# Shaping a minibinder for malonate decarboxylase acyl carrier protein

Our target is the malonate decarboxylase acyl carrier protein from Pseudomonadota.

Target sequence: METLSFEFPAGQPPKGRALVGVVGSGDLEVLLEPGSPGKLSIQVVTSVNGASLRWKHLFERMFDGQTPPALSIDIHDFGATPGVVRLRLEQGFEEIGHD

Starting binder: NNELADIIHEFMVLIKYTLAVIYGGKEVEKAMRVFRMTVNRFNLSDLELFLALFKDYYERHAKGKLSSKQRQHVEDLKRHVERLIRERQ

Here is the predicted structure of the unmutated complex.
């Protein structure tokens, strides 16, 4: 069990929050809440040791050169692949962006 | 560290998820919005790779199962990706 932290530049915080995903093998739970203006903060609690570079590269692919909403993102991971992680994050962004 | 394999996997997860939702017929508009939000973040090289993977998987595994209405949803998404490619060249 590892705890990882990442930060990225961001825009303004949104008004809403979202909880997506499920606790289960090969999936993750993601909580997205408004954060401090200008900052996207991500905390990952993962059951998979030694994967910090893979998480870093995923988040860099998503957020480098972007202006995401200012969020506090909490991830509880039970062995999700990068593709499942990205899907859950984009679902969360969709929920927060209104509809 | 095989970043390309991770990128292809990320693309395939989105493709398979979206086509499964279109086939199932529930929450289709939400899945289409998630698809568009995701690909809107892609750079040009990723868009080109994504489009190739999307077309190949659709033609091989999904098109035959879909109604003409469901196929129109897929065509709308394909045109969205093609539009992004044109804009970013």
């Amino acid at each position: 069990m590892e705890t990882l932290s990442f930060e990225f530049p961001a825009g303004q915080p949104p008004k809403g929050r979202a909880l997506v995903g499920v606790v289960g093998s090969g999936d993750l739970e993601v909580l997205l809440e408004p954060g401090s203006p200008g900052k996207l903060s991500i905390q990952v609690v993962t059951s998979v040791n030694g994967a910090s570079l893979r998480w870093k590269h995923l988040f860099e692919r998503m957020f480098d050169g972007q202006t995401p909403p200012a969020l506090s993102i909490d991830i509880h991971d039970f062995g999700a692949t990068p593709g499942v992680v990205r899907l859950r994050l984009e679902q969360g962004f969709e929920e927060i962006g209104h509809d | 560290n095989n970043e390309l394999a991770d990128i292809i996997h990320e693309f395939m997860v989105l493709i398979k998820y979206t086509l499964a939702v279109i086939y199932g017929g529930k929450e289709v508009e939400k899945a289409m919005r998630v698809f568009r939000m995701t690909v809107n973040r892609f750079n040009l090289s990723d868009l080109e790779l994504f489009l190739a993977l999307f077309k190949d998987y659709y033609e091989r595994h999904a098109k035959g199962k879909l109604s003409s209405k469901q196929r129109q949803h897929v065509e709308d998404l394909k045109r969205h990706v093609e539009r992004l490619i044109r804009e970013r060249q």

Every structure and binding effect we discuss is computed, and none is measured.

## Trial 1

We begin with M to A at position 37 of the binder. In the parent, meaning our best design so far, this second-helix methionine rests against the target's F93 and E94.

Predicted binding is sharply reduced, so we keep the parent. Alanine only grazes target E90, the binder shifts, and its E10 leaves target P82. Such a small side chain may let the helix settle differently.

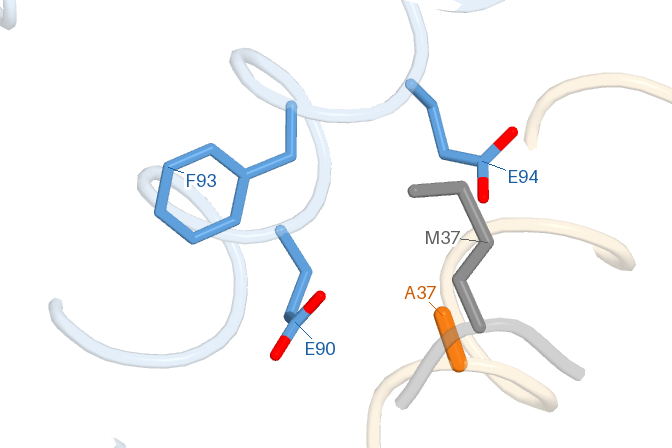
M to A at position 37 near target E90, F93 and E94, with the old side chain gray, the new one orange and target residues blue. The close-ups each come from a single predicted structure, whose polar contacts are dashed; the text follows the consensus of the predictions, so the two can differ.

## Trial 2

On the binder's first helix, we try I to V at position 7. The isoleucine lies against target R61.

The calculation strongly disfavors this swap and finds no reliable placement for the binder. Valine is just one carbon smaller, which suggests that reach toward R61 matters.

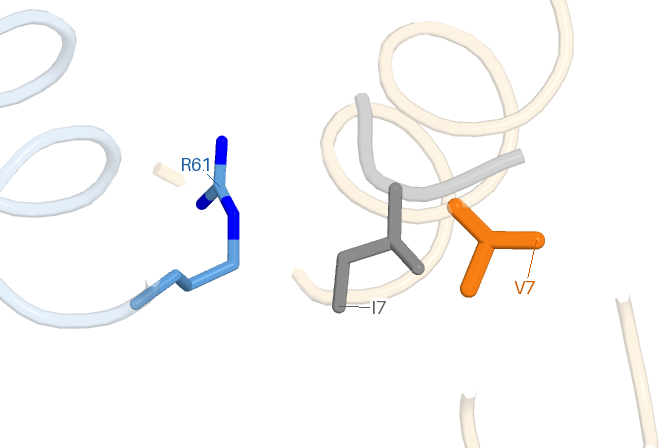
I to V at position 7, overlaid on the parent's pose beside target R61.

## Trial 3

Next comes R to E at position 41. The arginine touches target F93 and forms a salt bridge with target E90.

This is predicted to be highly deleterious, and no convincing complex emerges. We have probably turned an attraction to E90 into repulsion.

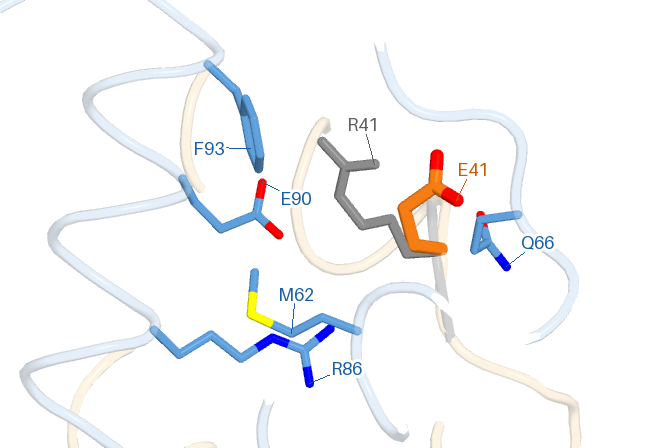
R to E at position 41, overlaid on the parent's pose near target E90 and F93.

## Trial 4

Now consider E to D at position 10. The glutamate bridges the target's R61 and R86 while lying against its P82 and G83.

Predicted affinity is much lower. Aspartate keeps R61, P82 and G83, even hydrogen bonding to the G83 backbone, but loses R86. Binder E3 and D6 also lose their salt bridges, and binder I7 leaves R61. Apparently, spanning both arginines takes glutamate's length.

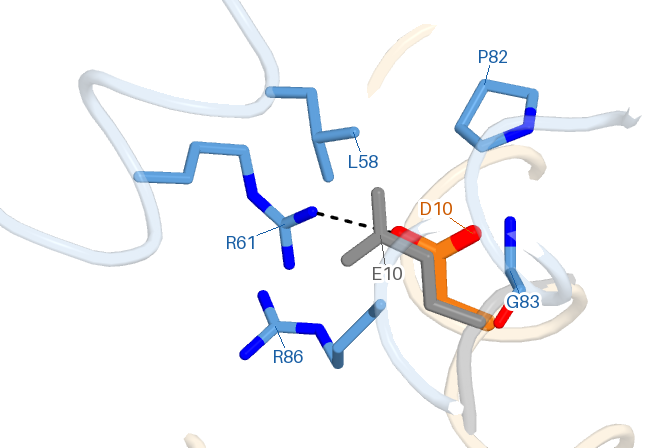
E to D at position 10, with target R61, P82, G83 and R86.

## Trial 5

Here we pair D to E at position 6 with V to Y at position 34. The aspartate bridges to target R54 and touches P82, while the valine nestles among target E90, Q91 and E94.

Together they are heavily disfavored by the calculation, which yields no trustworthy pose. Tyrosine may be too bulky, but we cannot separate the two swaps.

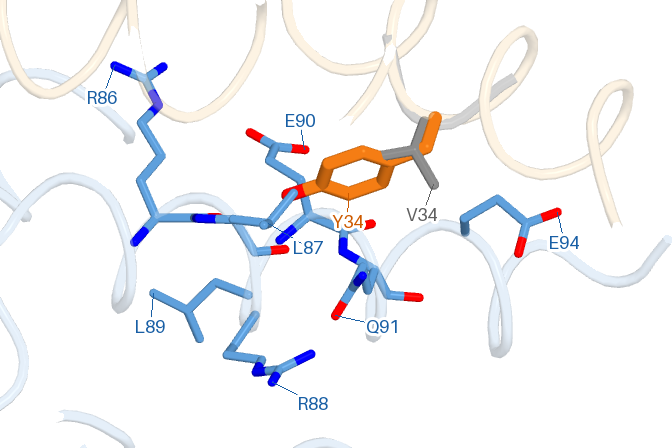
V to Y at position 34, overlaid on the parent's pose near target E90, Q91 and E94.

## Trial 6

What about L to D at position 14? This leucine only brushes target L87.

Predicted binding is greatly reduced, with no dependable docking arrangement. A charge may be costly beside that hydrophobic residue, or the leucine may support the binder's own fold.

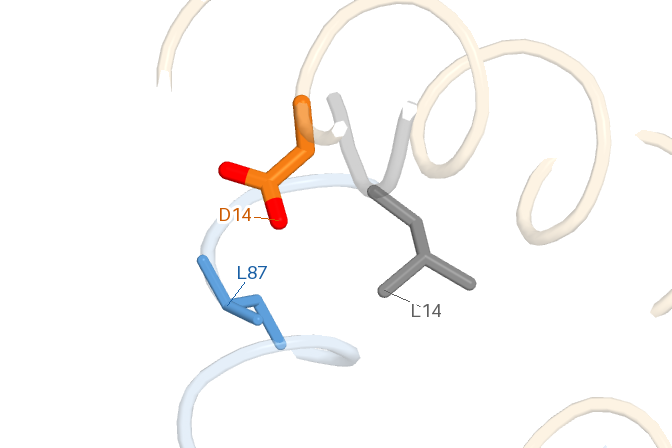
L to D at position 14, overlaid on the parent's pose beside target L87.

## Trial 7

Back on the second helix, we make T to N at position 38, where threonine meets target E90.

The swap is predicted to be strongly deleterious. Yet asparagine keeps E90 and hydrogen bonds to target R86, which binder F42 now touches too. These added contacts do not explain the loss.

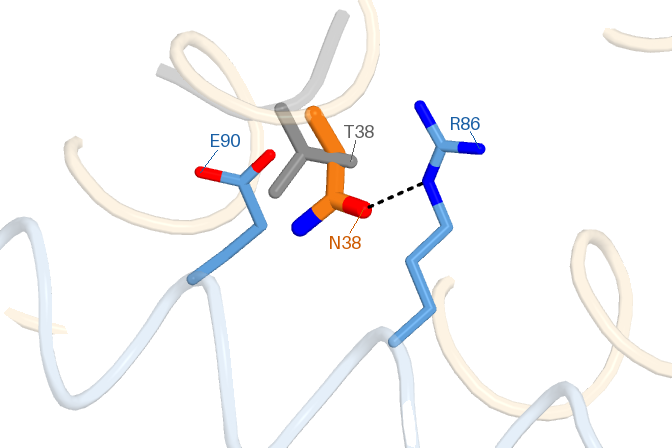
T to N at position 38, with target R86 and E90.

## Trial 8

We now combine G to A at position 24 with T to S at position 38. The glycine has no lasting target contact, and the threonine sits against target E90.

Predicted binding is improved, and both swaps enter the parent. Serine retains E90, alanine stays off the interface, and binder E10 now lies against target R86. Serine may leave more room there, or alanine may steady the first helix; either could be responsible.

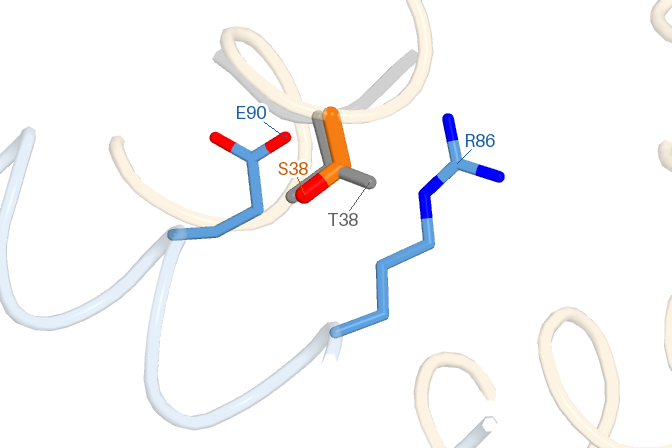
T to S at position 38, with target R86 and E90.

## Trial 9

Take V to M at position 34, replacing the valine that touches target E90, Q91 and E94.

Predicted affinity is lower, so valine stays. Methionine keeps Q91 and E94 but misses E90. Binder K30 gains a salt bridge to target E95, while binder Y17 loses its hydrogen bond to Q91 and binder R41 fits less closely against E90. The longer side chain seems to disturb its neighbors.

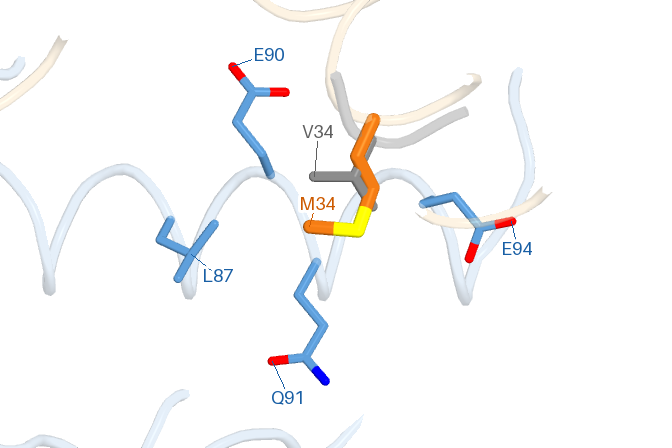
V to M at position 34, with target E90, Q91 and E94.

## Trial 10

This trial joins D to E at position 6 with A to S at position 20. The aspartate contacts target R54 and P82; the alanine has no consistent target partner.

The calculation strongly disfavors the pair. Glutamate bridges to target R54 and R61 but leaves P82, and serine makes no stable contact. Binder E3 loses its bridge to R61, and binder E10 its close fit against target R86. The new glutamate may compete for R61, though serine could also contribute.

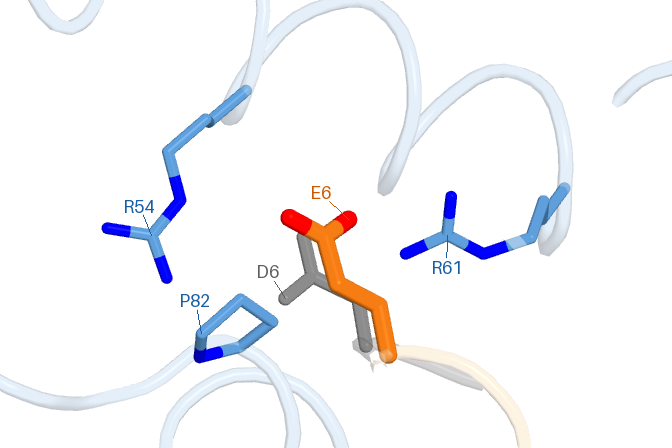
D to E at position 6, with target R54, R61 and P82.

## Trial 11

Next we make Y to F at position 17 and S to T at position 38. Tyrosine leans on target L87 and hydrogen bonds to target Q91, while serine touches target E90.

The combination is predicted to be deleterious. The L87 and E90 contacts survive, but phenylalanine lacks the hydroxyl for Q91. Binder E10 again loosens against target R86. Either loss could matter.

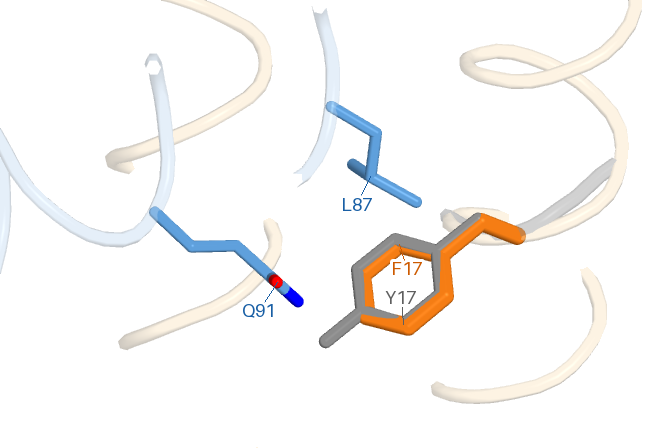
Y to F at position 17, with target L87 and Q91.

## Trial 12

Staying with the serine beside target E90, we try S to Y at position 38.

Predicted affinity is far lower. Tyrosine reaches both R86 and E90 on the target, but binder D6, E10 and R33 lose close packing with target P82, R86 and E94, respectively. The ring plausibly wedges the surfaces apart.

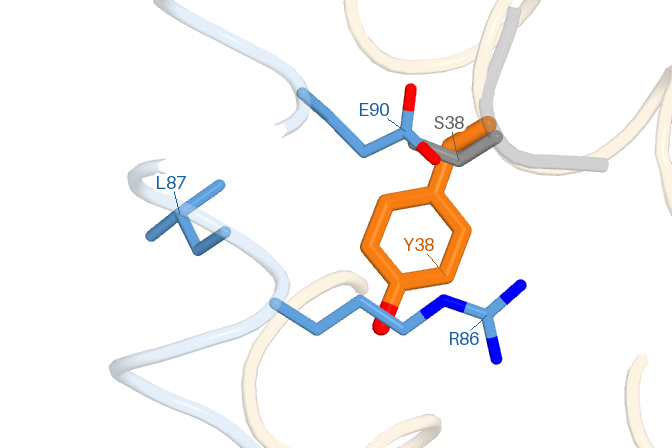
S to Y at position 38, with target R86, L87 and E90.

## Trial 13

Now we have E to D at position 3 and V to R at position 34. The glutamate bridges to target R61, and the valine sits among target E90, Q91 and E94.

Predicted binding is severely reduced, and the binder's placement becomes uncertain. Arginine may crowd the site despite the nearby acids, aspartate may fall short of R61, or both.

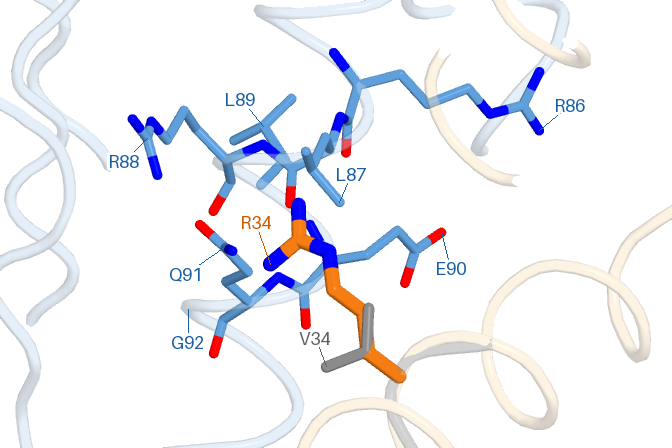
V to R at position 34, overlaid on the parent's pose near target L87, E90 and Q91.

## Trial 14

On the third helix, we try E to K at position 48, which has no persistent contact with the target.

The swap is predicted to be neutral, and the parent stands. Lysine finds no target partner either, presumably why the charge reversal is tolerated.

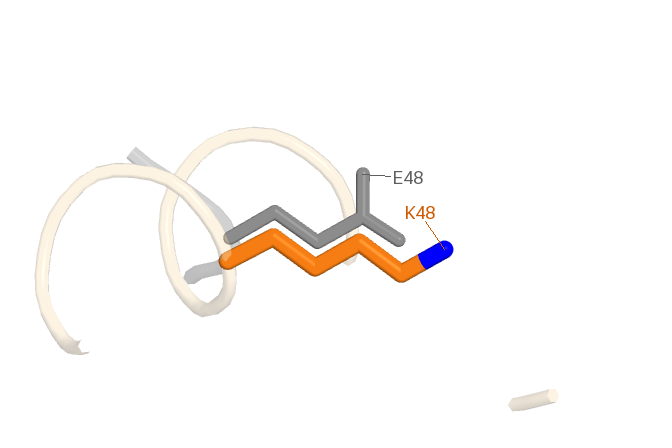
E to K at position 48, with no target residue close enough to show.

## Trial 15

We return to the methionine against target F93 and E94, with M to N at position 37.

Predicted binding is essentially unchanged, and we retain methionine. Asparagine merely skims E94. Lost packing alone therefore cannot account for alanine's large penalty, and the contacts leave the difference unexplained.

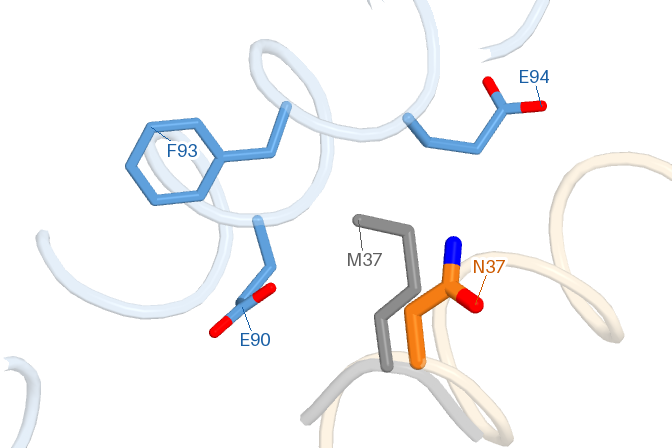
M to N at position 37, with target E90, F93 and E94.

## Trial 16

Here come N to F at position 1 and D to F at position 6. The asparagine hardly reaches target R54, whereas the aspartate bridges to it and touches target P82.

This pair is predicted to be very deleterious. Binder F1 meets target H57, and binder F6 lies against R54 without the salt bridge or P82. Aromatic contact probably cannot replace that charge pairing, although neither swap is tested alone.

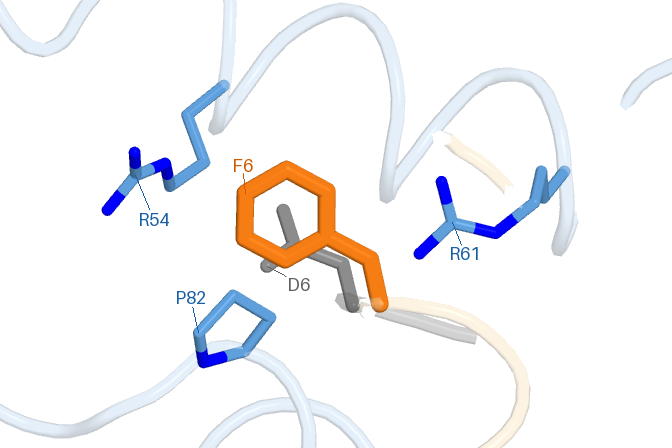
D to F at position 6, with target R54, R61 and P82.

## Trial 17

Consider L to N at position 53, a third-helix site with no regular target contact.

The calculation favors it, giving us a new parent. Asparagine also stays off the interface, and binder H9 loses its hydrogen bond to target T81. Nothing in these contacts explains the gain.

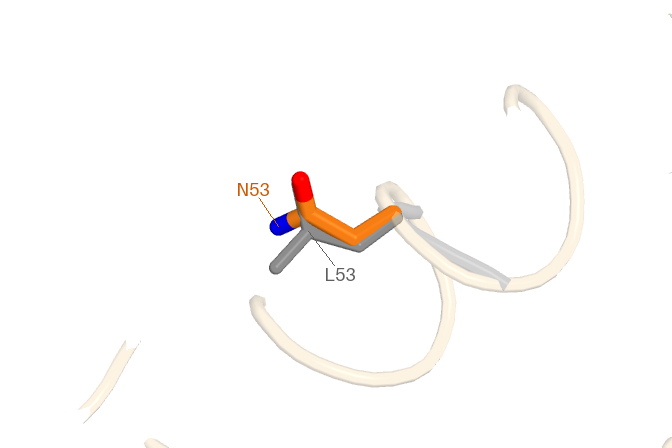
L to N at position 53, with no target residue close enough to show.

## Trial 18

We try K to R at position 30, where lysine rests on target E94.

Predicted affinity is about the same, so lysine remains. Arginine makes the same contact, and binder H9 regains its hydrogen bond to target T81. Either long, positive side chain seems to serve.

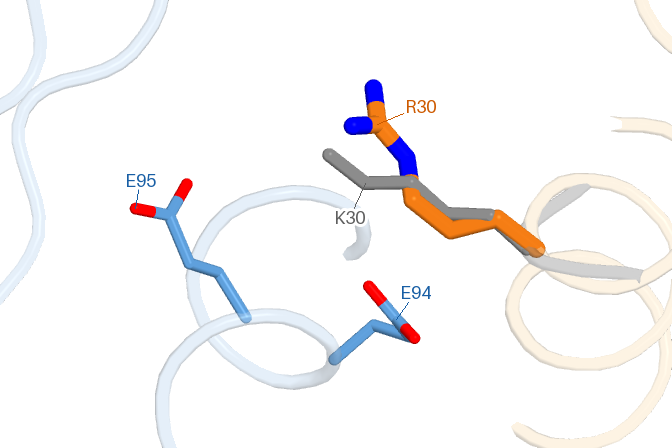
K to R at position 30, with target E94 and E95.

## Trial 19

Now take H to D at position 9. The histidine touches target T81 and hydrogen bonds to the backbone of target G83.

This swap is predicted to be beneficial, and we keep it. Aspartate hydrogen bonds to both T81 and the G83 backbone, while binder E10 and V13 gain contacts with target L58 and V84, respectively. A target helix begins here, and a small, negative side chain likely suits its exposed backbone NH groups.

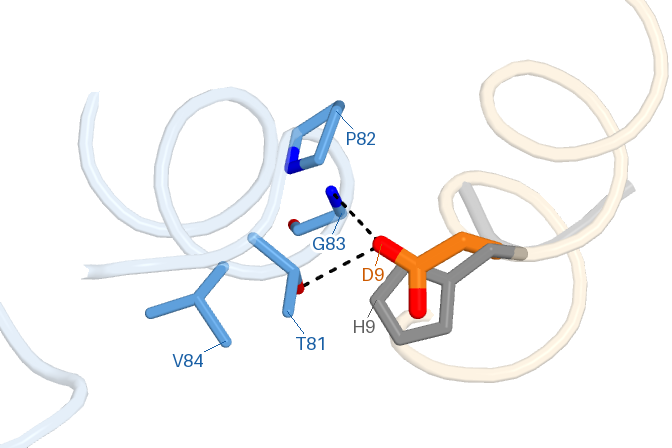
H to D at position 9, with target T81, P82, G83 and V84.

## What this target wants

Our best design carries H to D at position 9, G to A at position 24, T to S at position 38 and L to N at position 53. Its predicted binding is greatly improved over the start, and its interface is modelled with confidence.

Final binder: NNELADIIDEFMVLIKYTLAVIYAGKEVEKAMRVFRMSVNRFNLSDLELFLANFKDYYERHAKGKLSSKQRQHVEDLKRHVERLIRERQ

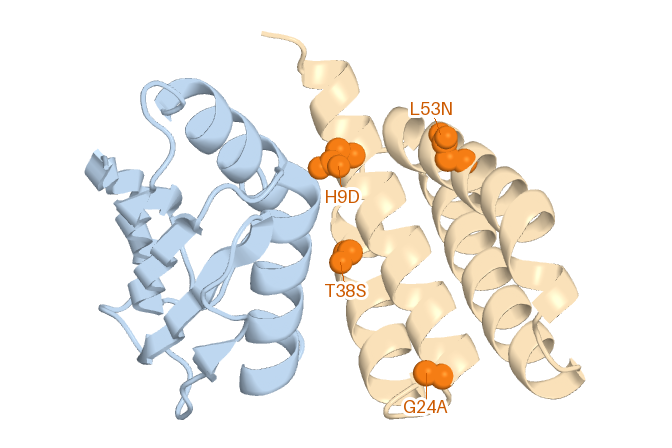
The final complex, with the target pale blue, the binder pale orange and side chains that differ from the start as orange spheres.

The predictions favor two binder helices with different jobs. The first presents acids: E3, D6 and E10 engage the target's R54, R61 and R86, with glutamate's length important at position 10. Binder D9 meets target T81 and G83. Alongside them, binder I7, V13 and Y17 supply hydrophobic contact, and the tyrosine hydroxyl reaches target Q91.

The second helix answers target E90 and E94 with positive R41 and R33, supported by lysine or arginine at position 30. Between them, the calculation prefers compact residues, valine at 34 and serine at 38, although serine's gain comes paired with alanine at 24. Position 37 accepts methionine or asparagine, but not alanine. Away from the interface, asparagine at 53 is favored for unclear reasons.

Finally, the predictions argue against shortening binder residues 7 or 10, placing an acid at 14 or 41, and adding bulk at 34 or 38, even when a larger side chain brings new contacts.